Nanobody replacements against a bacterial transposase domain

How can one binder suit a surface where greasy side chains lie among charges of both signs? This site on the target, a bacterial transposase InsH N-terminal domain-containing protein, mixes leucines with lysines, glutamates and glutamines across helices and loops. Covering it means burying carbon without stranding polar groups.

Target sequence: MRPPTWNPPIKLSGQEQIVAKRIRKAKLFLFLREIRHELFDEQFQQELTNLLFKDSTMGKCPVAPAQIALAIILQAYTGVSDDEVIEAMVMDRRWQLVLDCLDCEQAPFGKGTLVRFRAALIAGGGDQRLIEQTIEQAEQLQGYNARSLKPFPKI

Starting nanobody: QVQLVESGGGSVQAGGSLRLSCAASGYTSDIEYIAWFRQAPGKGDERVAVIKPSDGSTNYADSVKGRFTISQDNAKNTVYLQMNSLKPEDTALYYCASRDKYDDTYLFNNWGQGTQVTVSS

In silico complex, binder last:
Amino acid sequence: MRPPTWNPPIKLSGQEQIVAKRIRKAKLFLFLREIRHELFDEQFQQELTNLLFKDSTMGKCPVAPAQIALAIILQAYTGVSDDEVIEAMVMDRRWQLVLDCLDCEQAPFGKGTLVRFRAALIAGGGDQRLIEQTIEQAEQLQGYNARSLKPFPKI
Amino acid sequence: QVQLVESGGGSVQAGGSLRLSCAASGYTSDIEYIAWFRQAPGKGDERVAVIKPSDGSTNYADSVKGRFTISQDNAKNTVYLQMNSLKPEDTALYYCASRDKYDDTYLFNNWGQGTQVTVSS
Repeated sequence: MRPPTWNPPIKLSGQEQIVAKRIRKAKLFLFLREIRHELFDEQFQQELTNLLFKDSTMGKCPVAPAQIALAIILQAYTGVSDDEVIEAMVMDRRWQLVLDCLDCEQAPFGKGTLVRFRAALIAGGGDQRLIEQTIEQAEQLQGYNARSLKPFPKI
Repeated sequence: QVQLVESGGGSVQAGGSLRLSCAASGYTSDIEYIAWFRQAPGKGDERVAVIKPSDGSTNYADSVKGRFTISQDNAKNTVYLQMNSLKPEDTALYYCASRDKYDDTYLFNNWGQGTQVTVSS
């Protein structure tokens, strides 16, 4: 069974605007919130699905691969542990802003899903592509200093 | 504070043209960028075109290059989206947004209500 396509809004809600205005120094979160719809177009989301989920019915994945991939980008650039990612999704409004889960009482996915997804991403060579496309978006974003994202972080 | 009001949406046959307007009011001297976005049913949102009013520079999504033109009339505080050679795929709710000069978030922080464009085959 195929995981869902991730279609988070571009338009900021009132709550999102409040959170965004509070972010004074951690511009990574603002950048990722701005470009997530450009980074995860329909074609790329299909490629992530094909890369990460085989033709088998190994279990239902209720979470869009793009949401997990964006969490991995955040983890790579912030250097936090897997446990810290899961906690951040419910305790850190900056993570919630980027991952479209400001209303989440529970993390959209667990540590096991994160670990398995990263392993599959790396095995398929998708980790390098994910970072390369993120940097490409930073270079195209008007007003953003793309140098703030280098060197390539390790996933 | 900046307010944005869109107009000019409607129905048109494929190959036709429409011009959308985004009228800005309030503290319009604070605007650094104005952009048009669209949302089609069942698809993710797309940034269509961006203009920087101070120097007139523009940027377009690949899906609309050569067909759409963003422009401005500073006397009217209005930005236009001229949409030519319309395709059924261009059917969407179109809305404009602005980003202030003093806001270093990269995010568009003022949003219009949107105007519907429907392109029939």

Every structure and binding outcome here is a computational prediction, and none comes from an assay. Numbering runs sequentially along each chain, without an antibody scheme. Each round makes replacements in the nanobody and is compared with the parent sequence, the best design up to then.

Round 1. Does D104T/T105Y hurt binding? Prediction: Yes, it hurts. In the parent's CDR3, Asp104 forms a salt bridge with target Lys27, and Thr105 rests against target Leu30. The variant cannot be placed confidently on the target, so lost charge and added bulk are only possible causes.

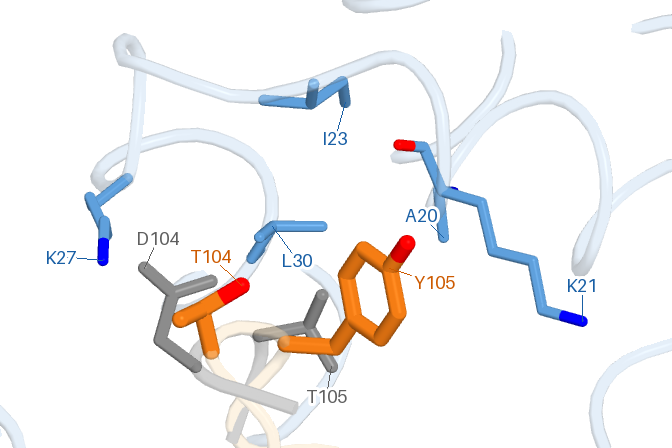
D104T/T105Y near target Lys21, Lys27 and Leu30, with old side chains gray, new ones orange and target residues blue. Dashes in these pictures mark polar contacts in a single prediction; the text follows the consensus of the predictions, so the two can differ.

Round 2. Does Y33R/T105Y compromise recognition of the target? Prediction: Yes, severely. The pair removes CDR1 Tyr33, which lies against target Gln142, and again leaves no reliable docking geometry. Tyr105 is common to both rounds, which makes it a suspect without isolating it.

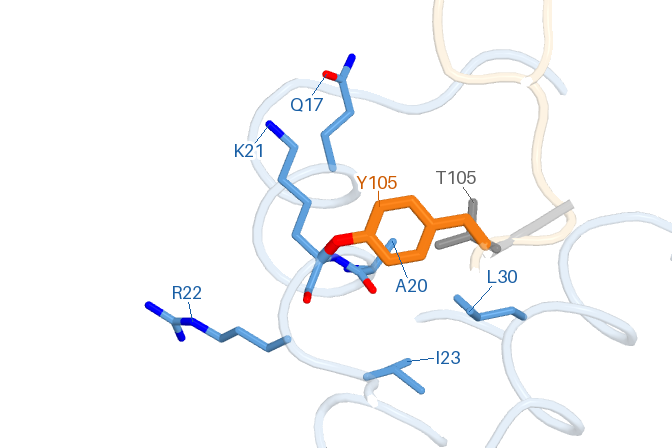
T105Y near target Ala20, Lys21 and Leu30.

Round 3. Could you tell me whether N59L damages the interface? Prediction: No, it likely benefits binding. CDR2 Asn59 has no lasting contact, whereas leucine settles against target Gln140, presumably covering the carbon part of that side chain. This appears to outweigh the loss of Asp104's bridge to target Lys27. N59L enters the parent sequence.

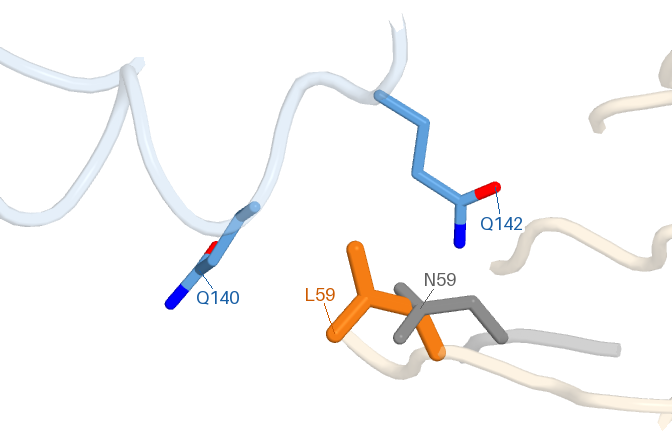
N59L beside target Gln140 and Gln142.

Round 4. Does binding survive Y33S intact? Prediction: Yes, essentially intact. Tyr33 touches and hydrogen-bonds to target Gln142, and the small serine does neither. A new salt bridge from binder Arg99 to target Glu34 may compensate. The parent keeps tyrosine.

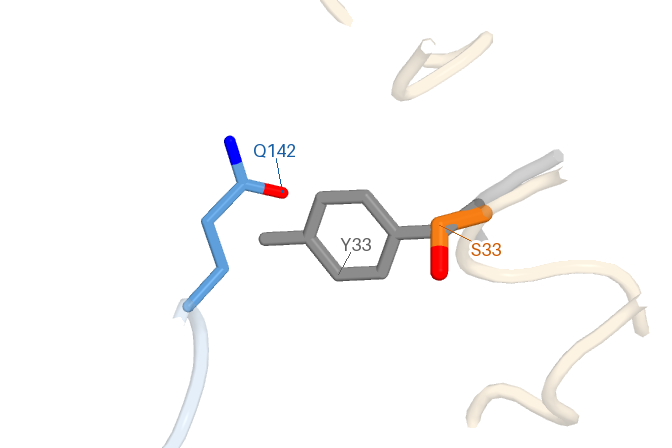
Y33S beside target Gln142.

Round 5. Does D104E hurt binding? Prediction: No, binding is essentially unchanged. In this parent, Asp104 pairs with target Lys21 and makes a backbone hydrogen bond with target Lys27. The longer glutamate keeps only the hydrogen bond, suggesting that the ion pair contributes little. The parent sequence stands.

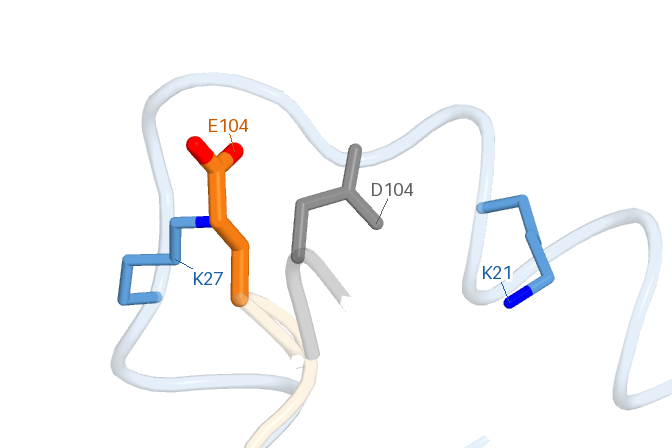
D104E near target Lys21 and Lys27.

Round 6. Does R99Y/Y106I compromise recognition? Prediction: Yes, recognition suffers. In CDR3, Arg99 only grazes target Leu141 and Gln142, and tyrosine finds no stable partner. Ile106 trades Tyr106's contacts with target Lys27 and Gly143 for Leu30, Phe31 and Tyr144, while binder Thr105 leaves target Leu30. Either replacement could be responsible, and neither is kept.

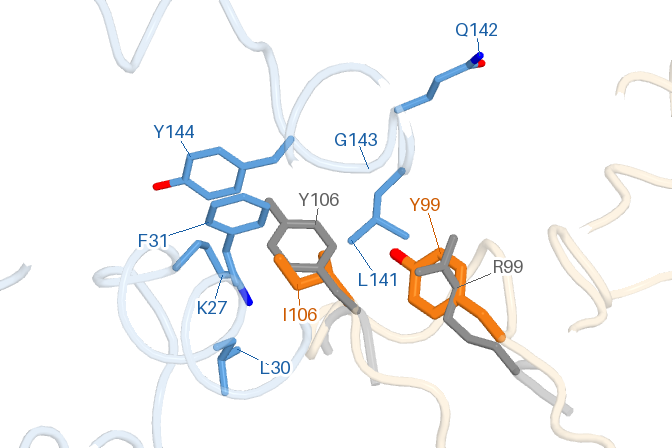
R99Y/Y106I near target Lys27, Leu30, Phe31, Gln142 and Tyr144.

Round 7. Is the interface damaged by D103N/F108W? Prediction: No, binding likely holds. Neutral Asn103 gives up a CDR3 salt bridge to target Lys21. Trp108 presses against and hydrogen-bonds to target Glu34, which phenylalanine merely brushes. Binder Asp104 regains its bridge to target Lys27, and binder Thr105 loses target Ala20. The changes seem to cancel, and the parent stays.

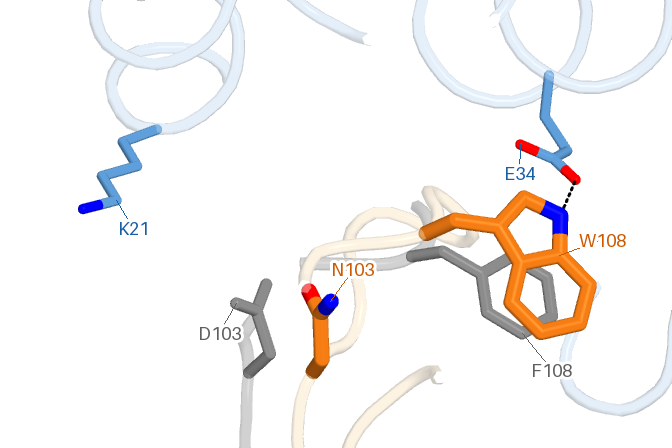
D103N/F108W near target Lys21 and Glu34.

Round 8. Does binding survive Y33S/Y106M/L107Q intact? Prediction: Yes, and it improves. Flexible Met106 keeps target Lys27 and exchanges Gly143 for the hydrophobic Leu30, Phe31 and Tyr144. Gln107 retains leucine's contacts with target Leu12 and Glu34, loses Arg33, and hydrogen-bonds to the Leu30 backbone. Binder Lys43 and Arg99 gain bridges to target Glu42 and Glu34, respectively, while binder Asp45 loses its hydrogen bond to target Ile10. Ser33 again lets go of target Gln142. Since Y33S is neutral alone, the CDR3 pair is the likelier cause. All three carry forward.

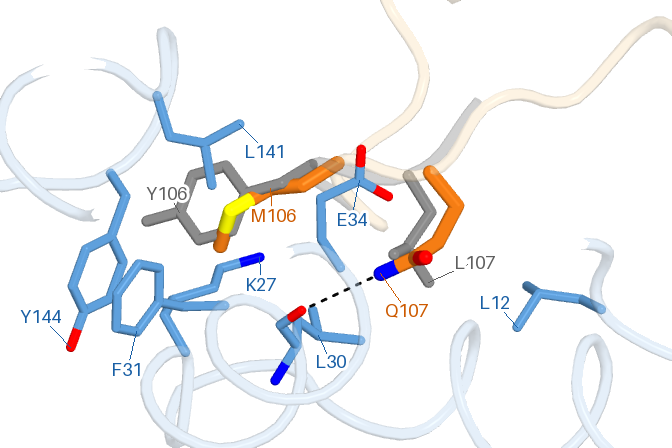
Y106M/L107Q among target Leu12, Lys27, Leu30, Phe31, Glu34 and Tyr144.

Round 9. Does K52Y/N109T hurt binding? Prediction: No, it helps. In CDR2, Tyr52 lays its ring against target Gln142 in place of lysine's hydrogen bond, and binder Ser57 now bonds to that glutamine. Binder Asp103 loses its bridge to target Lys21. CDR3 position 109 has no persistent contact either way, so tyrosine is the plausible, though unproven, contributor. Both join the parent sequence.

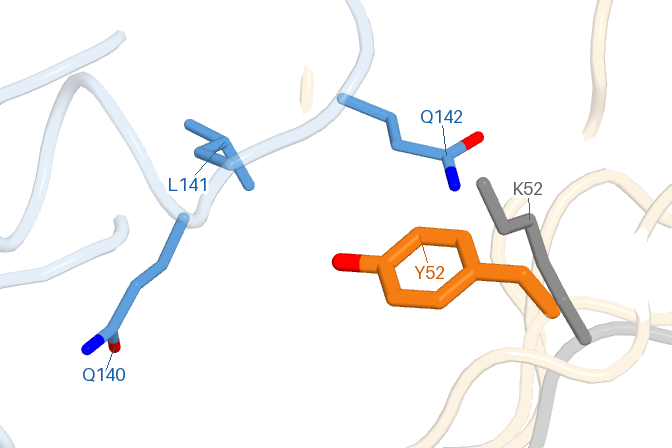
K52Y beside target Gln140, Leu141 and Gln142.

Round 10. Does M106N compromise recognition? Prediction: Yes, recognition is compromised. Methionine spans target Lys27, Leu30, Phe31 and Tyr144, but asparagine only skims Glu34, from which binder Phe108 also withdraws. A short polar amide seems a poor cover for this largely hydrophobic patch. Methionine stays.

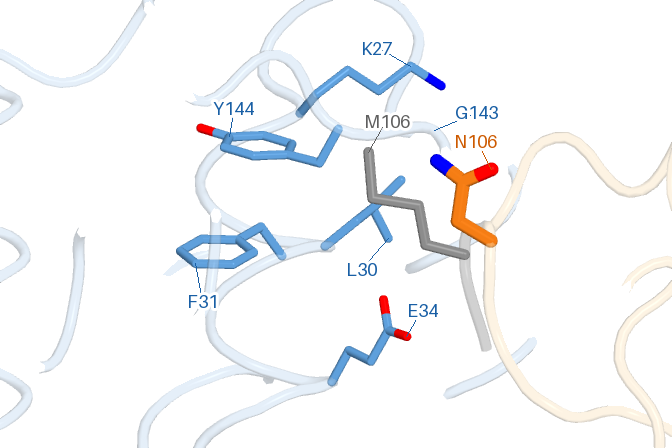
M106N near target Lys27, Leu30, Phe31, Glu34 and Tyr144.

Round 11. Could you tell me whether T105S damages the interface? Prediction: Yes, binding likely suffers badly. Thr105 fits against target Ala20 and Lys21, while serine makes only glancing contact with Ala20 and Leu30. The difference is a single methyl group, which probably fills a snug space and may also steady the loop. Threonine stays.

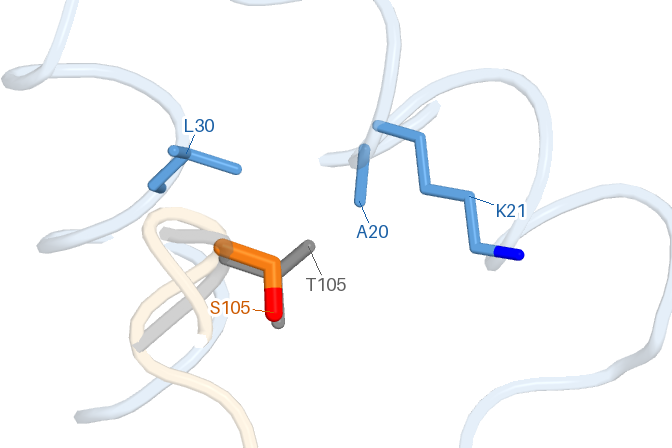
T105S near target Ala20, Lys21 and Leu30.

Round 12. Does binding survive S57L intact? Prediction: No, it weakens sharply. CDR2 Ser57 hydrogen-bonds to target Gln142. Leucine still touches that residue but has no hydroxyl, so it may crowd the amide while leaving it short of a partner. Serine stays.

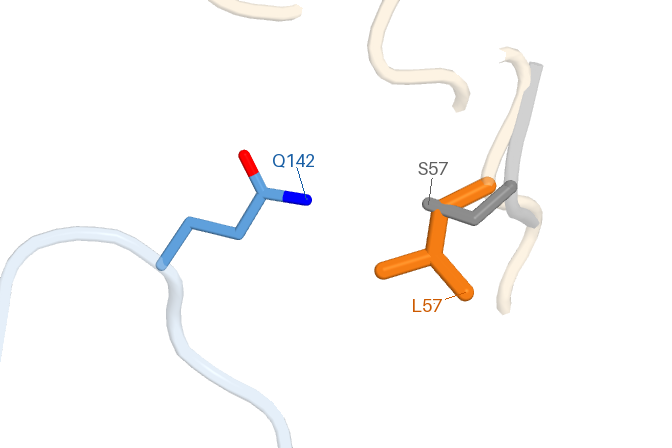
S57L beside target Gln142.

Round 13. Does D55G/M106Y hurt binding? Prediction: No, it changes little. Glycine removes CDR2 Asp55's faint contact with target Gln142, and Ser57's bond there disappears. Tyr106 keeps target Lys27, Leu30 and Tyr144, trading Phe31 for Glu34, Leu141 and Gly143. Binder Asp104 recovers its bridge to target Lys27, and binder Thr105 reaches target Leu30. CDR3 gains may offset CDR2 losses, and the parent is unchanged.

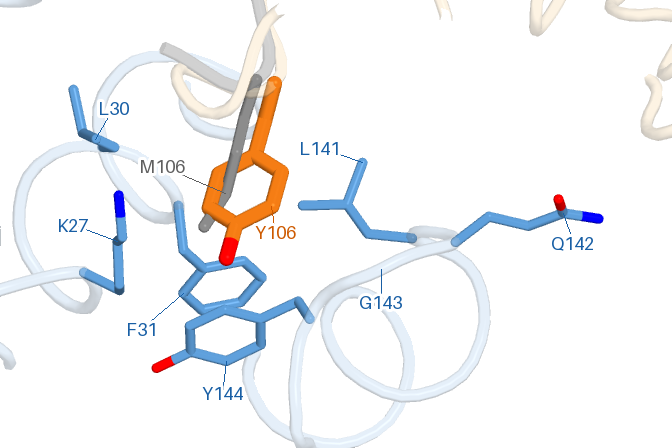
M106Y among target Lys27, Leu30, Phe31, Leu141 and Tyr144.

Round 14. Does Y52T/Q107L compromise recognition? Prediction: Yes, it is impaired. Thr52 swaps ring contact with target Gln142 for a hydrogen bond. Leu107 touches target Leu12, Leu30 and Glu34 but cannot make glutamine's bond to the Leu30 backbone. Binder Lys43 loses target Glu42 and binder Met106 loses target Leu30, though Asp45 and Thr105 of the binder regain earlier contacts. The cost cannot be assigned to one replacement, and both are dropped.

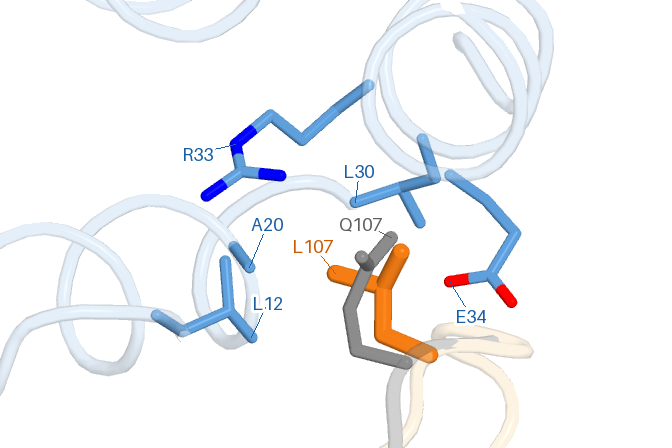
Q107L near target Leu12, Leu30, Arg33 and Glu34.

Round 15. Is the interface damaged by Y52W/S54R/T105Q? Prediction: Yes, binding likely suffers greatly. Larger side chains replace Tyr52 and Ser54, on and beside target Gln142, and Thr105, against target Ala20 and Lys21. No dependable arrangement of the complex emerges, so crowding is only a guess. The parent sequence stands.

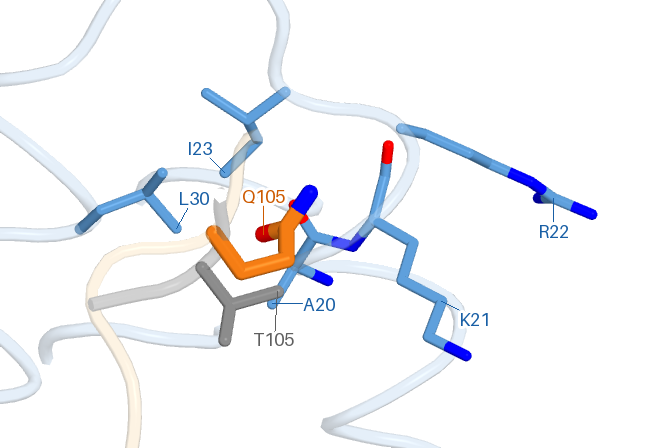
T105Q near target Ala20, Lys21 and Leu30.

Round 16. Does binding survive E32D/D55F intact? Prediction: No, it is much weaker. CDR1 Glu32 and CDR2 Asp55 only brush target Gln142, yet the variant cannot be positioned with confidence. Such light contacts do not explain the loss. Neither replacement is kept.

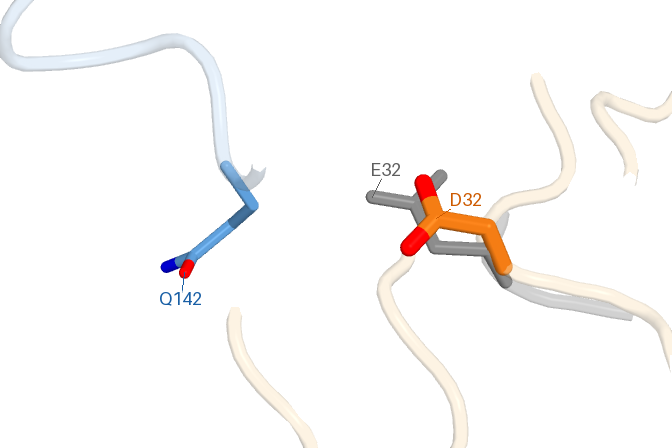
E32D near target Gln142.

Round 17. Does S33K hurt binding? Prediction: No, it helps. Ser33 has no regular partner, while lysine reaches target Glu34 and forms a salt bridge, the likely source of the gain. Binder Tyr52 and Asp55 add hydrogen bonds to target Gln142. In CDR3, Asp104 trades its bond with target Lys27 for contact with Lys21, while Met106 and Phe108 release target Tyr144 and Glu34, respectively. S33K carries forward.

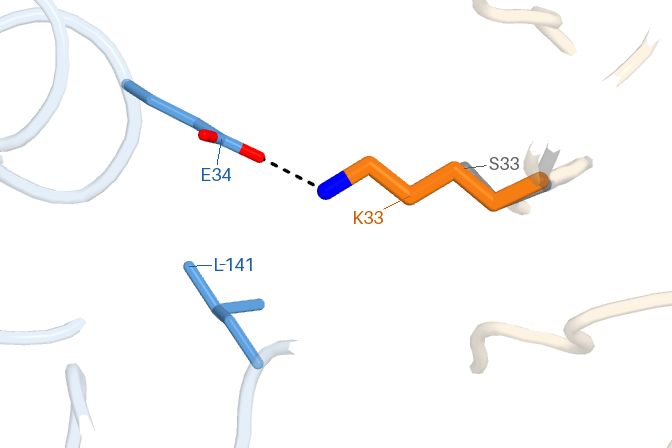
S33K near target Glu34 and Leu141.

Round 18. Does P53V/D100L/D104M compromise recognition? Prediction: No, recognition improves. Met104 lies against target Lys21, as aspartate does, and may suit the lysine's carbon stem better. CDR2 position 53 and CDR3 position 100 make no sustained contact before or after, so the contacts leave the gain largely unexplained. All three are kept.

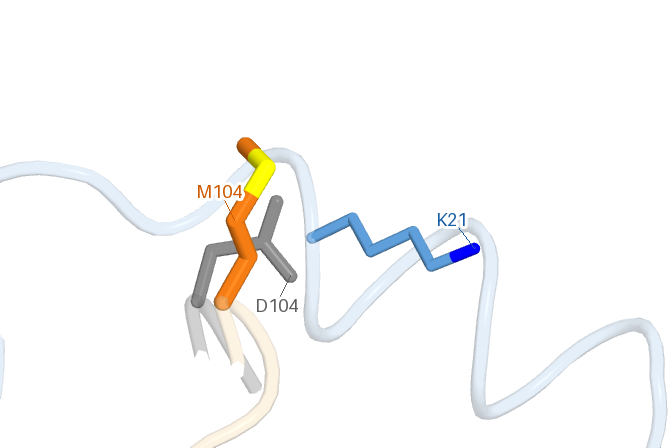
D104M beside target Lys21.

The design from round 18 is the best overall, with a confidently modelled interface and predicted binding far better than at the start.

Final nanobody: QVQLVESGGGSVQAGGSLRLSCAASGYTSDIEKIAWFRQAPGKGDERVAVIYVSDGSTLYADSVKGRFTISQDNAKNTVYLQMNSLKPEDTALYYCASRLKYDMTMQFTNWGQGTQVTVSS

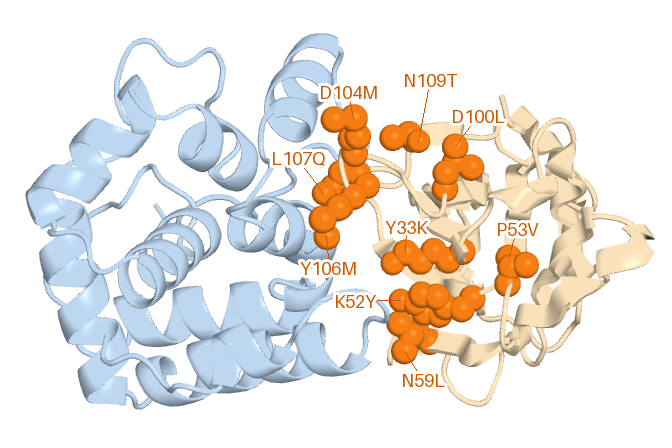
The final complex, with the target pale blue, the binder pale orange and side chains that differ from the start as orange spheres.

What does this target want from a binder? In CDR3, the predictions favor threonine at 105, against target Leu12, Ala20 and Lys21, and a sizeable hydrophobic residue at 106, methionine or perhaps tyrosine, over target Lys27 and Leu30. Glutamine at 107, able to bond to the target backbone, and methionine at 104 also look suitable, though neither is tested alone.

Around target Gln142, the predictions favor a tyrosine ring at binder position 52 and small polar partners at 55 and 57, with leucine at 59 covering target Gln140. Positive charges suit the target's glutamates: binder Lys33 and Arg99 meet Glu34, Arg47 meets Glu38, and Lys43 meets Glu42. Framework Phe37, Asp45 and Trp111 enclose target Ile10. Salt bridges to the target's lysines appear dispensable.

The predictions argue against serine at 105, asparagine at 106 and leucine at 57. Larger residues at 105 also warrant caution, although they appear only alongside other replacements.